# Substitutions in a nanobody against a Vibrio barstar domain-containing protein

The target was a barstar (barnase inhibitor) domain-containing protein from Vibrio: MKAPTLDSIEFNFNDYAFGLDRYVMGIWELQMLRFHVLDEQLDSSLVDEINRINQSLGVTVISIDLVELTDLYAESEELNEAIEHSEHSKWLWLHGVDALKDTHFAGWLRSLLTVRTVENVRVVFVAHSQKDLHAVFHDIKAPFFKSTIPLDVDFDT

The starting nanobody, numbered sequentially like the target, was: EVQLVESGGGLVQPGGSLTLSCAASGSTSGIVSMAWYRQAPGKKRELVAEISIFGGTYYMDSVKGRFTISRDNAKNSVYLQMNSLRAEDTAVYYCAALEWGEDGDLTEHWGQGTLVTVSS

Modelled complex:
């Protein structure tokens, strides 16, 4: 019995009960691109299971801490390599969203994620605090305003 | 085309409760998130609460613990349960529906708003 792949996913939006498998598959099938979540809402078992599901779909999981990047400018090779258009699908956990309070950096990253063909990329921004989450994603002047939706974390793992 | 109709606004005393409703109609299959915004006189419109199609939620700090957003997918409706209301919650509340546009970013549809007044 073969494990499903992204090309073989059949998602029924009318299914009454969603498990984590169906949630992750739905994110891919419905092209739901970018999410925000508080770090305190993620436990290690939930993250591990999301990663396991993605890996079973042939998706490469990458975790990047934006505040640890050595390049303070929009030319980060680590981010470009992670987001670069390819045949491989990637799931990115982006931590250190404080770095996105620099609106030049945030504007560059948003542009990279929206102007290039990134249908193979899914991004979860993990904020350390409610204040950071609001400043980066819900302030009308923030470059990522209206560019993400909340990640659902209410799953049994 | 998506149309949003809010209801449930009104006058309520401090400490009271209200439930706002927003019904979506038309071409709703692309909606991935619904949200409530509010605008008090002389202030900027601000996001109050948001719920994704799969149940992920966000709340602004000042309403967390007092307001609850919920969704009924069968009715294409979203609700905002507002408890422990304060004078500072007085505003016109707007429903928004969000869908992914062709450019890979969210686009929005808005309702006309419903007035909530918290006054003794």
């Amino acid at each position: 019995m073969k494990a499903p792949t992204l090309d073989s996913i059949e998602f029924n939006f009318n299914d009454y009960a969603f498990g984590l498998d169906r949630y992750v598959m739905g994110i891919w099938e419905l092209q739901m691109l970018r999410f925000h979540v508080l770090d305190e809402q993620l436990d290690s078992s939930l993250v591990d299971e999301i990663n396991r599901i993605n890996q079973s779909l042939g998706v490469t999981v990458i975790s990047i801490d934006l505040v640890e990047l050595t390049d303070l400018y929009a030319e980060s090779e680590e981010l470009n390599e992670a987001i670069e258009h390819s045949e491989h699908s990637k799931w990115l956990w982006l931590h250190g969203v404080d770095a996105l309070k620099d609106t030049h950096f945030a504007g560059w990253l948003r542009s990279l994620l929206t102007v290039r063909t990134v249908e193979n990329v899914r991004v979860v921004f993990v904020a350390h605090s409610q204040k950071d989450l609001h400043a980066v994603f819900h302030d009308i002047k923030a470059p990522f305003f209206k560019s993400t939706i909340p990640l659902d974390v209410d799953f049994d793992t | 085309e998506v149309q949003l109709v809010e209801s449930g606004g009104g006058l309520v005393q401090p400490g009271g409760s209200l439930t706002l409703s927003c019904a979506a109609s038309g071409s709703t299959s692309g909606i991935v998130s619904m949200a409530w915004y509010r605008q008090a006189p002389g202030k900027k419109r601000e996001l109050v609460a948001e719920i994704s199609i799969f149940g992920g939620t966000y709340y602004m700090d000042s309403v967390k613990g007092r307001f609850t957003i919920s969704r009924d997918n069968a009715k294409n409706s979203v609700y905002l349960q507002m408890n422990s209301l304060r004078a500072e919650d007085t505003a016109v509340y707007y429903c928004a529906a969000l869908e992914w546009g062709e450019d890979g970013d969210l686009t929005e549809h808005w309702g006309q708003g419903t007035l909530v007044t918290v006054s003794s």

All structures and binding outcomes here were computed, and none was measured experimentally.

## Trial 1: E108R

With E108R in CDR3, the binder was predicted to fall far short of the starting design, which served as the baseline. Binder E108 had rested against target K146 and formed a salt bridge with it, whereas the arginine variant could not be placed reliably. Putting a positive charge beside that lysine probably turned attraction into repulsion, and the substitution was dropped.

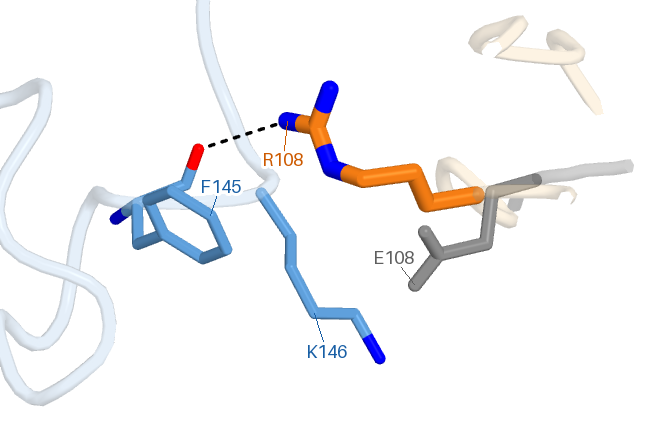
E108R, with the old side chain in gray, the new one in orange, and target F145 and K146 in blue. These views use one predicted model apiece and draw its polar contacts as dashes; only those that persist from model to model count as bonds in the text.

## Trial 2: F54I

Much weaker binding was computed for F54I in CDR2. The phenylalanine had nestled among target F11, F18, Y23, L30 and M32, a largely hydrophobic patch. No dependable bound structure emerged with isoleucine, which suggested that a smaller, branched side chain could not stand in for a flat aromatic ring. F54 stayed.

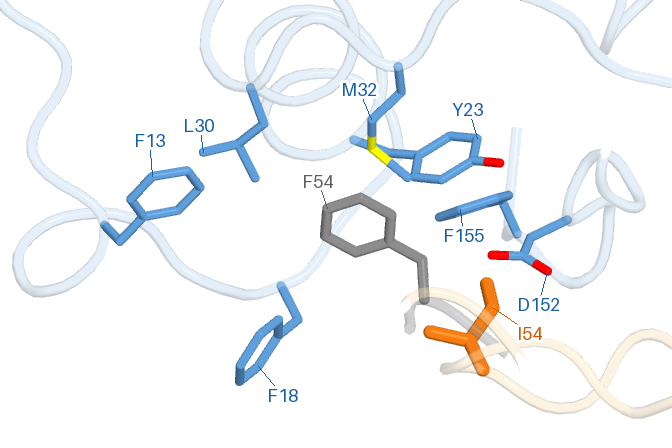
F54I, with target residues including F13, F18, Y23, L30 and M32.

## Trial 3: Y58R

The predicted effect of Y58R in CDR2 was to reduce binding relative to the baseline. Tyrosine had lain against target L133 and H138 and hydrogen-bonded to H134. The variant's position on the target was uncertain, but a charged group was plausibly a poor match for this partly nonpolar surface. The substitution was set aside.

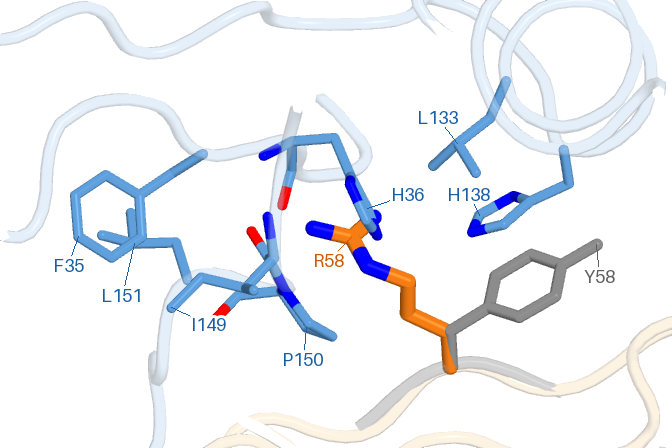
Y58R laid onto the earlier design's pose, with target residues including H36, L133, H138 and P150.

## Trial 4: Y59I

On the prediction, Y59I in CDR2 was a loser by a wide margin. Binder Y59 had made a backbone hydrogen bond to target Q130, and the variant yielded no trustworthy complex. Isoleucine has the same backbone groups, so that contact alone did not explain the loss. The baseline was unchanged.

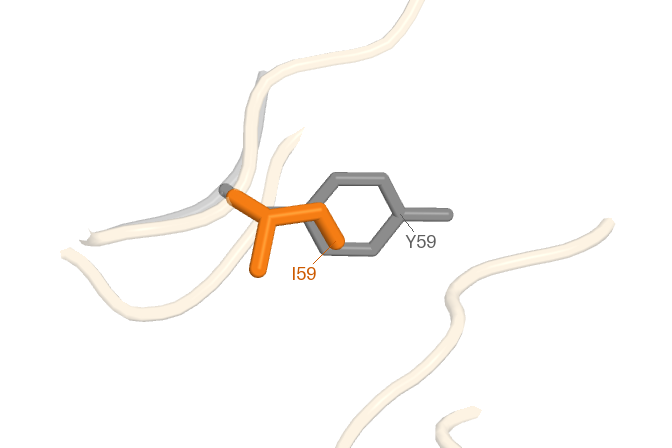
Y59I, with no target residue close enough to be drawn.

## Trial 5: V32I and T57I

Together, V32I in CDR1 and T57I in CDR2 greatly weakened the modeled interaction. Binder V32 had leaned on target M32, while binder T57 had only grazed target P150. With both enlarged, the binder found no convincing placement. Crowding was a possible cause, but neither substitution could be blamed individually, and neither was kept.

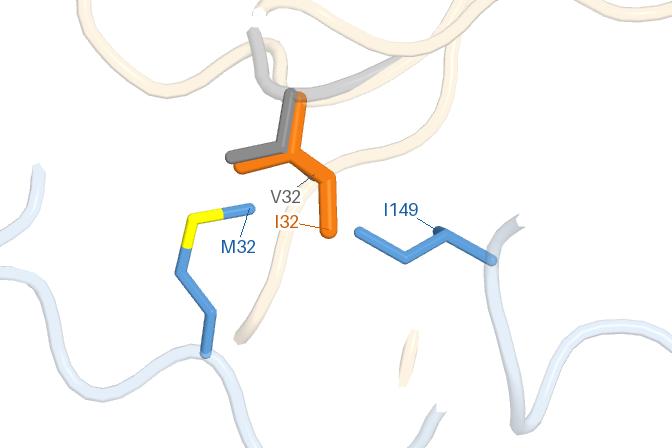
V32I, with target M32 and I149.

## Trial 6: L106W

By the model's reckoning, L106W in CDR3 made a weaker binder than the baseline. Leucine had fitted along target K146, S147, T148 and I149. The contacts of tryptophan could not be established, though its broad, rigid ring may have been too large for that space. Leucine was retained.

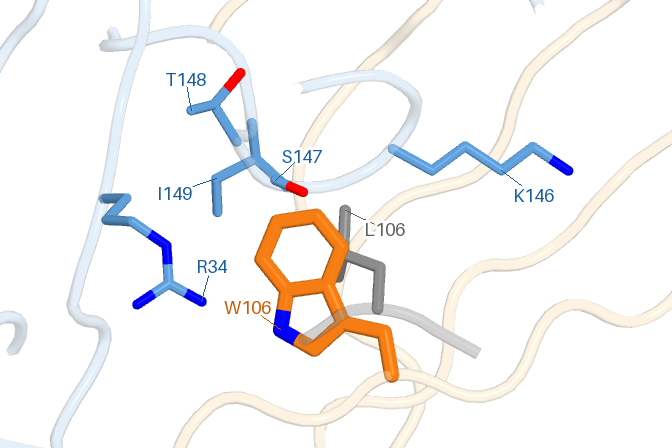
L106W, with target R34, K146, S147, T148 and I149.

## Trial 7: F54Y

With F54Y in place, the binder was predicted to underperform the baseline. The substitution added only a hydroxyl to the CDR2 ring that had sat among target F11, F18, Y23, L30 and M32, yet it left the bound arrangement in doubt. Burying a polar group without a good hydrogen-bond partner is costly, which may have been the trouble here. Phenylalanine remained.

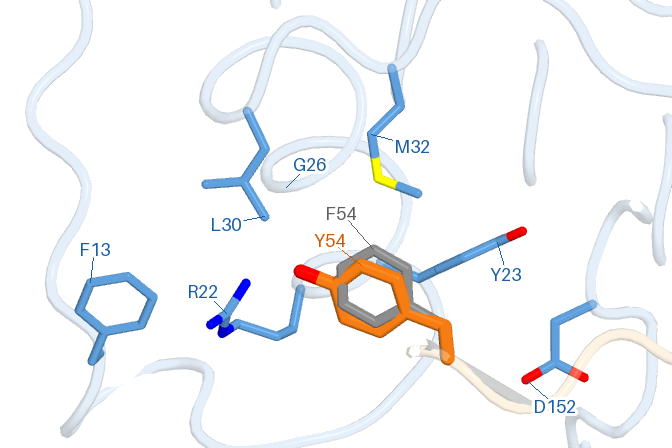
F54Y, with target residues including F13, Y23, L30 and M32.

## Trial 8: T57S and Y58L

Tighter binding was computed for T57S and Y58L together, and this CDR2 pair entered the baseline. At binder position 57, a glancing contact with target P150 gave way to an equally light one with Q41. Binder L58 settled against target L38 and L133, giving up the tyrosine's contact with H138 and its hydrogen bond to H134.

The whole binder also shifted. Its E50 gained hydrogen bonds to target H36 and H138, and its R45 met target I140. Meanwhile, binder I53 parted from target M32, binder W100 left target R34, and binder E108 lost its salt bridge to target K146. Leucine plausibly suited its aliphatic neighbors, but the benefit could not be assigned to either substitution or separated from the shift.

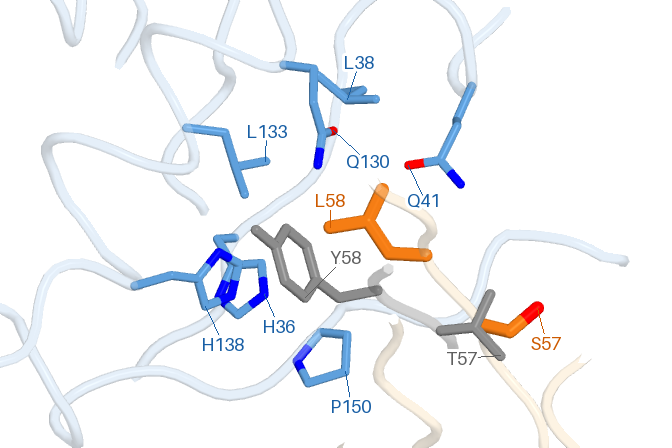
T57S and Y58L, with target residues including L38, Q41, L133, H138 and P150.

## Trial 9: S29R

S29R in CDR1 did essentially nothing to predicted binding. Serine had shared a backbone-to-backbone hydrogen bond with target L6, whereas arginine made no lasting contact. Target L6 also exchanged binder I53 for binder W100 as a packing partner, so the gains and losses may have balanced. The substitution was not carried forward.

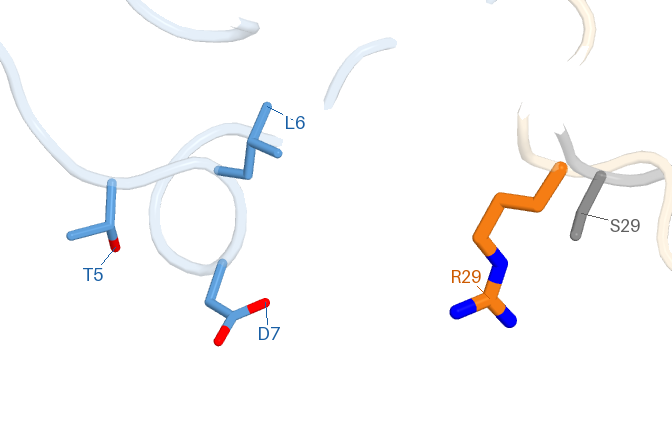
S29R, with target T5, L6 and D7.

## Trial 10: E108D

E108D in CDR3 was a predicted winner and joined the baseline. Aspartate lay against target F145, as glutamate had, and kept the negative charge on a shorter side chain. Elsewhere, binder S57 gained a backbone hydrogen bond to target Q41, and binder I53 lost touch with target L6. Unlike arginine, an acid presumably remained compatible with nearby target K146, although the local contacts did not show why the shorter one did better.

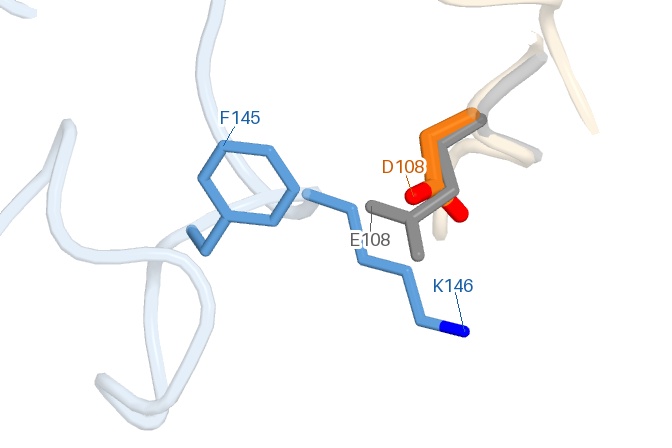
E108D, with target F145 and K146.

## Trial 11: W100Y

W100Y in CDR3 left the modeled strength of the interaction about where it was. Tryptophan had only brushed target L30 and Q31, while tyrosine pressed against Q31 and M32 and hydrogen-bonded to the Q31 backbone. Target K146 gained packing from binder L98 and a salt bridge from binder D108, but binder D105 lost its hydrogen bond to target S147. The new contacts brought no net advantage, and W100 stayed.

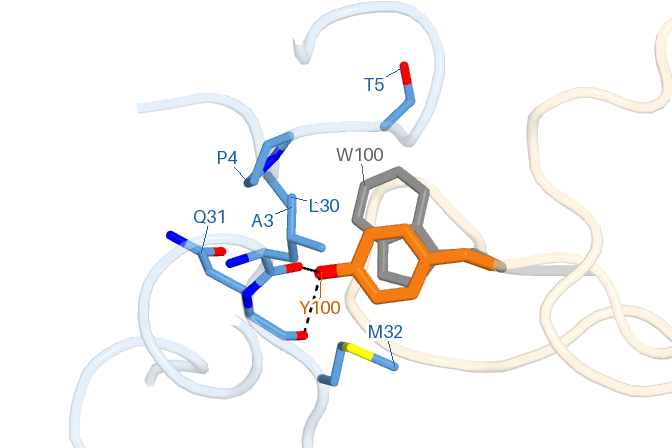
W100Y, with target A3, P4, T5, L30, Q31 and M32.

## Trial 12: Y59N

The model rated the Y59N variant a stronger binder than the baseline, which it replaced. Asparagine preserved this CDR2 position's backbone hydrogen bond to target Q130. In the binder's framework, L47 gained a backbone hydrogen bond to target H134, and M60 came to rest on target Q130 and H134. Binder G56 lost a backbone hydrogen bond to target D152, and binder L58 drew away from target L133.

A small polar residue may have let the framework settle closer in a way that tyrosine or the branched isoleucine did not, although isoleucine was tried on an earlier baseline.

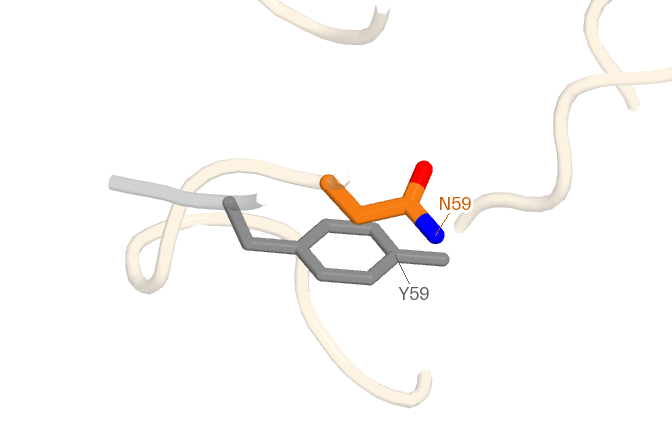
Y59N, with no target residue near enough to appear.

## Trial 13: S52I

Carrying S52I in CDR2, the binder was expected to perform far below the baseline. Serine had made only faint contact with target P150, and the variant had no well-defined binding position. The site may have needed serine's small size or its hydroxyl to maintain the loop's fit. S52 was kept.

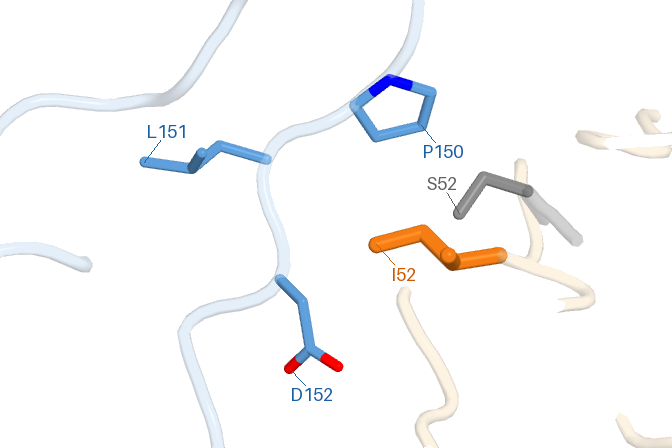
S52I, with target P150, L151 and D152.

## Trial 14: F54Y

For F54Y, now made on the updated baseline, the computed binding was much weaker. Phenylalanine had been in contact with target F11, F13 and Y23, while tyrosine sat against Y16, Y23 and M32. Binder S33 picked up target I149, but the backbone hydrogen bond from binder L47 to target H134 disappeared, as did the contact between binder M60 and target Q130. The hydroxyl again seemed ill suited to this hydrophobic patch, and the substitution was discarded.

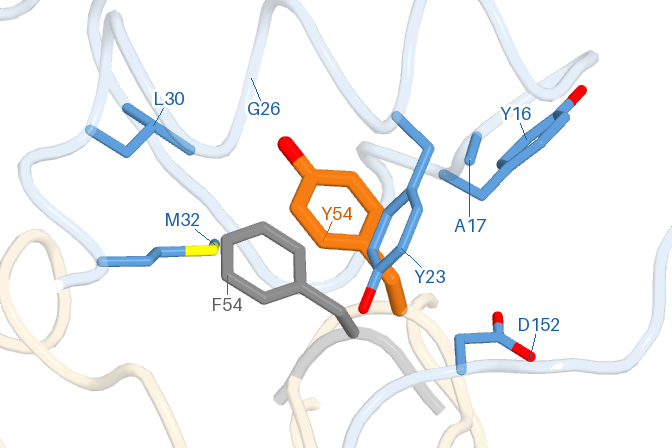
F54Y, with target residues including Y16, Y23, L30 and M32.

## Trial 15: I53V

I53V in CDR2 had almost no effect on predicted binding. Valine rested on target F13 just as isoleucine had, suggesting that a slightly shorter hydrophobic side chain was enough to reach the ring. With nothing gained, the baseline kept I53.

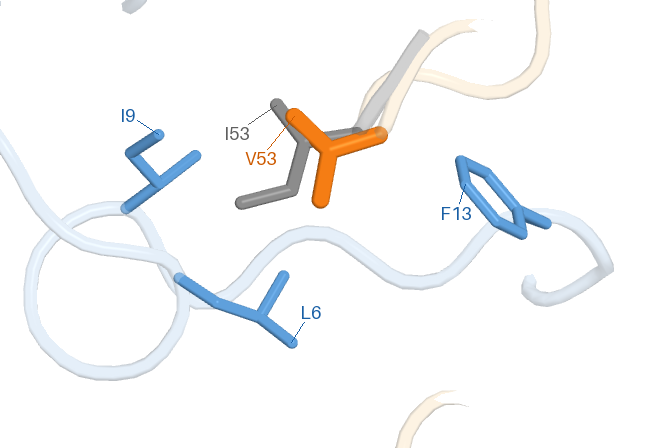
I53V, with target L6, I9 and F13.

## Trial 16: S52F

S52F in CDR2 came out a heavy loser in predicted binding. Serine had just skimmed target P150, and with phenylalanine no credible complex was obtained. Aliphatic and aromatic replacements had now both fared badly, which pointed to little tolerance for hydrophobic bulk here. Serine again stayed.

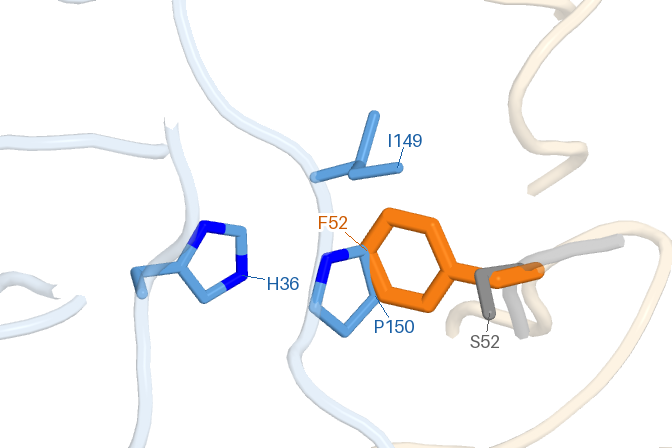
S52F laid onto the earlier design's pose, with target H36, I149 and P150.

## Trial 17: S29L

S29L in CDR1 sharply weakened the computed interaction and was not adopted. Serine had lightly touched target T5 and L6, whereas leucine found no stable partner. Binder L58 and W100 gained contacts with target L133 and L33, respectively, and binder D108 lost its contact with target F145. Arginine had been tolerated at position 29 on an earlier baseline, so size alone was an unlikely cause, and the contacts offered no clear explanation.

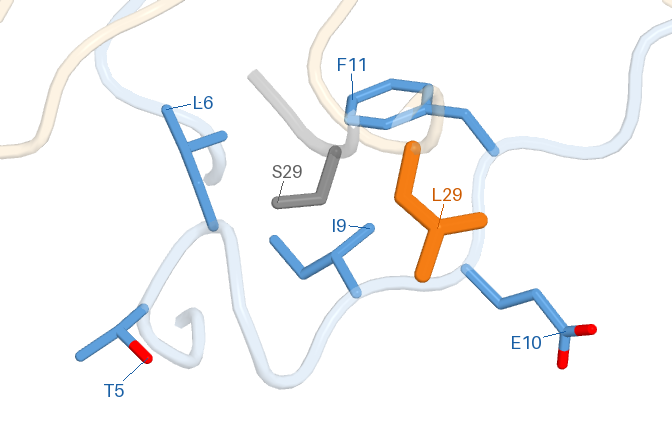
S29L, with target T5, L6, I9, E10 and F11.

## Trial 18: I53T

By the model's estimate, I53T in CDR2 gave a far weaker binder than the baseline. Isoleucine had packed against target F13, but threonine scarcely reached F13 or M32. Binder V32, S33 and L58 gained contacts with target M32, I149 and L133, respectively. However, binder L47 lost its backbone hydrogen bond to target H134, and binder E50 and M60 no longer rested on target H138 and Q130. Since the similarly shaped valine had been tolerated, threonine's polarity was the likely problem. I53 was retained.

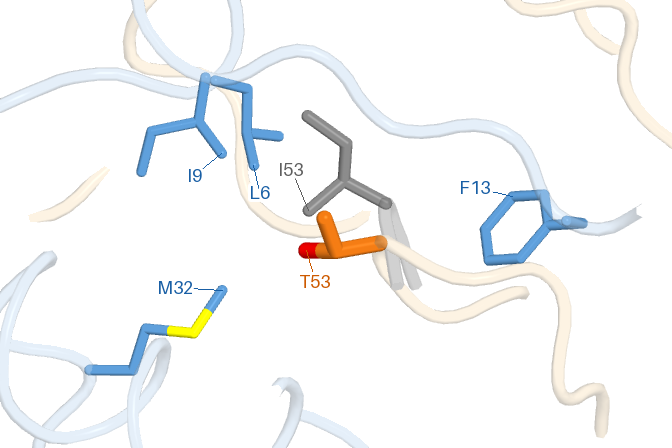
I53T, with target L6, I9, F13 and M32.

## The resulting design and the target's preferences

The best design carried T57S, Y58L, Y59N and E108D. It was predicted to bind far better than the starting nanobody, with moderate confidence in the modeled interface.

Its sequence was: EVQLVESGGGLVQPGGSLTLSCAASGSTSGIVSMAWYRQAPGKKRELVAEISIFGGSLNMDSVKGRFTISRDNAKNSVYLQMNSLRAEDTAVYYCAALEWGEDGDLTDHWGQGTLVTVSS

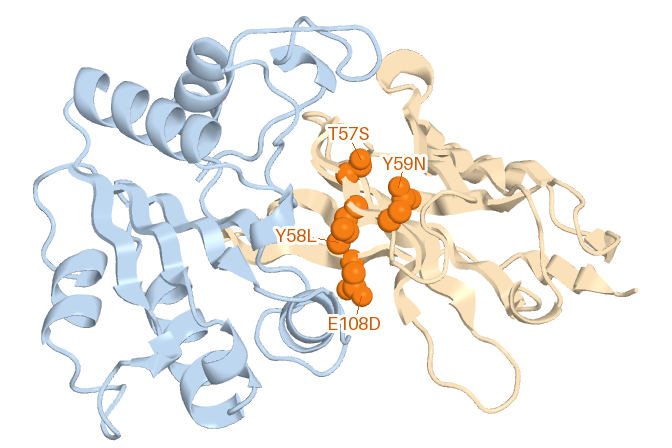
The whole final complex, with the target in pale blue, the binder in pale orange and the side chains that differ from the start as orange spheres.

In CDR2, the predictions favored phenylalanine at binder position 54, against target F11, F13 and Y23, and isoleucine or valine at 53, against target F13. They also favored serine at binder position 52, the pairing of S57 with L58, and asparagine at 59. Nearby, binder E50 hydrogen-bonded to target H36 and H138, while framework residues L47, M60 and D61 engaged the target surface formed by Q130, H134 and H138.

In CDR3, the favored design combined acidic and hydrophobic side chains. Binder D105, which was never varied, formed salt bridges with target R34 and R110, and binder D108 paired with target K146 in the final model. Binder L106 lay along target K146, T148 and I149, and binder position 100 accepted either tryptophan or tyrosine.

The predictions argued against a hydroxyl at binder position 53 or 54, isoleucine at 54 or 59, hydrophobic bulk at 52, arginine at 58 or 108, tryptophan at 106, leucine at 29, and paired isoleucines at 32 and 57. Overall, they favored preserving the binder's hydrophobic anchors and negative charges while shortening selected side chains around them.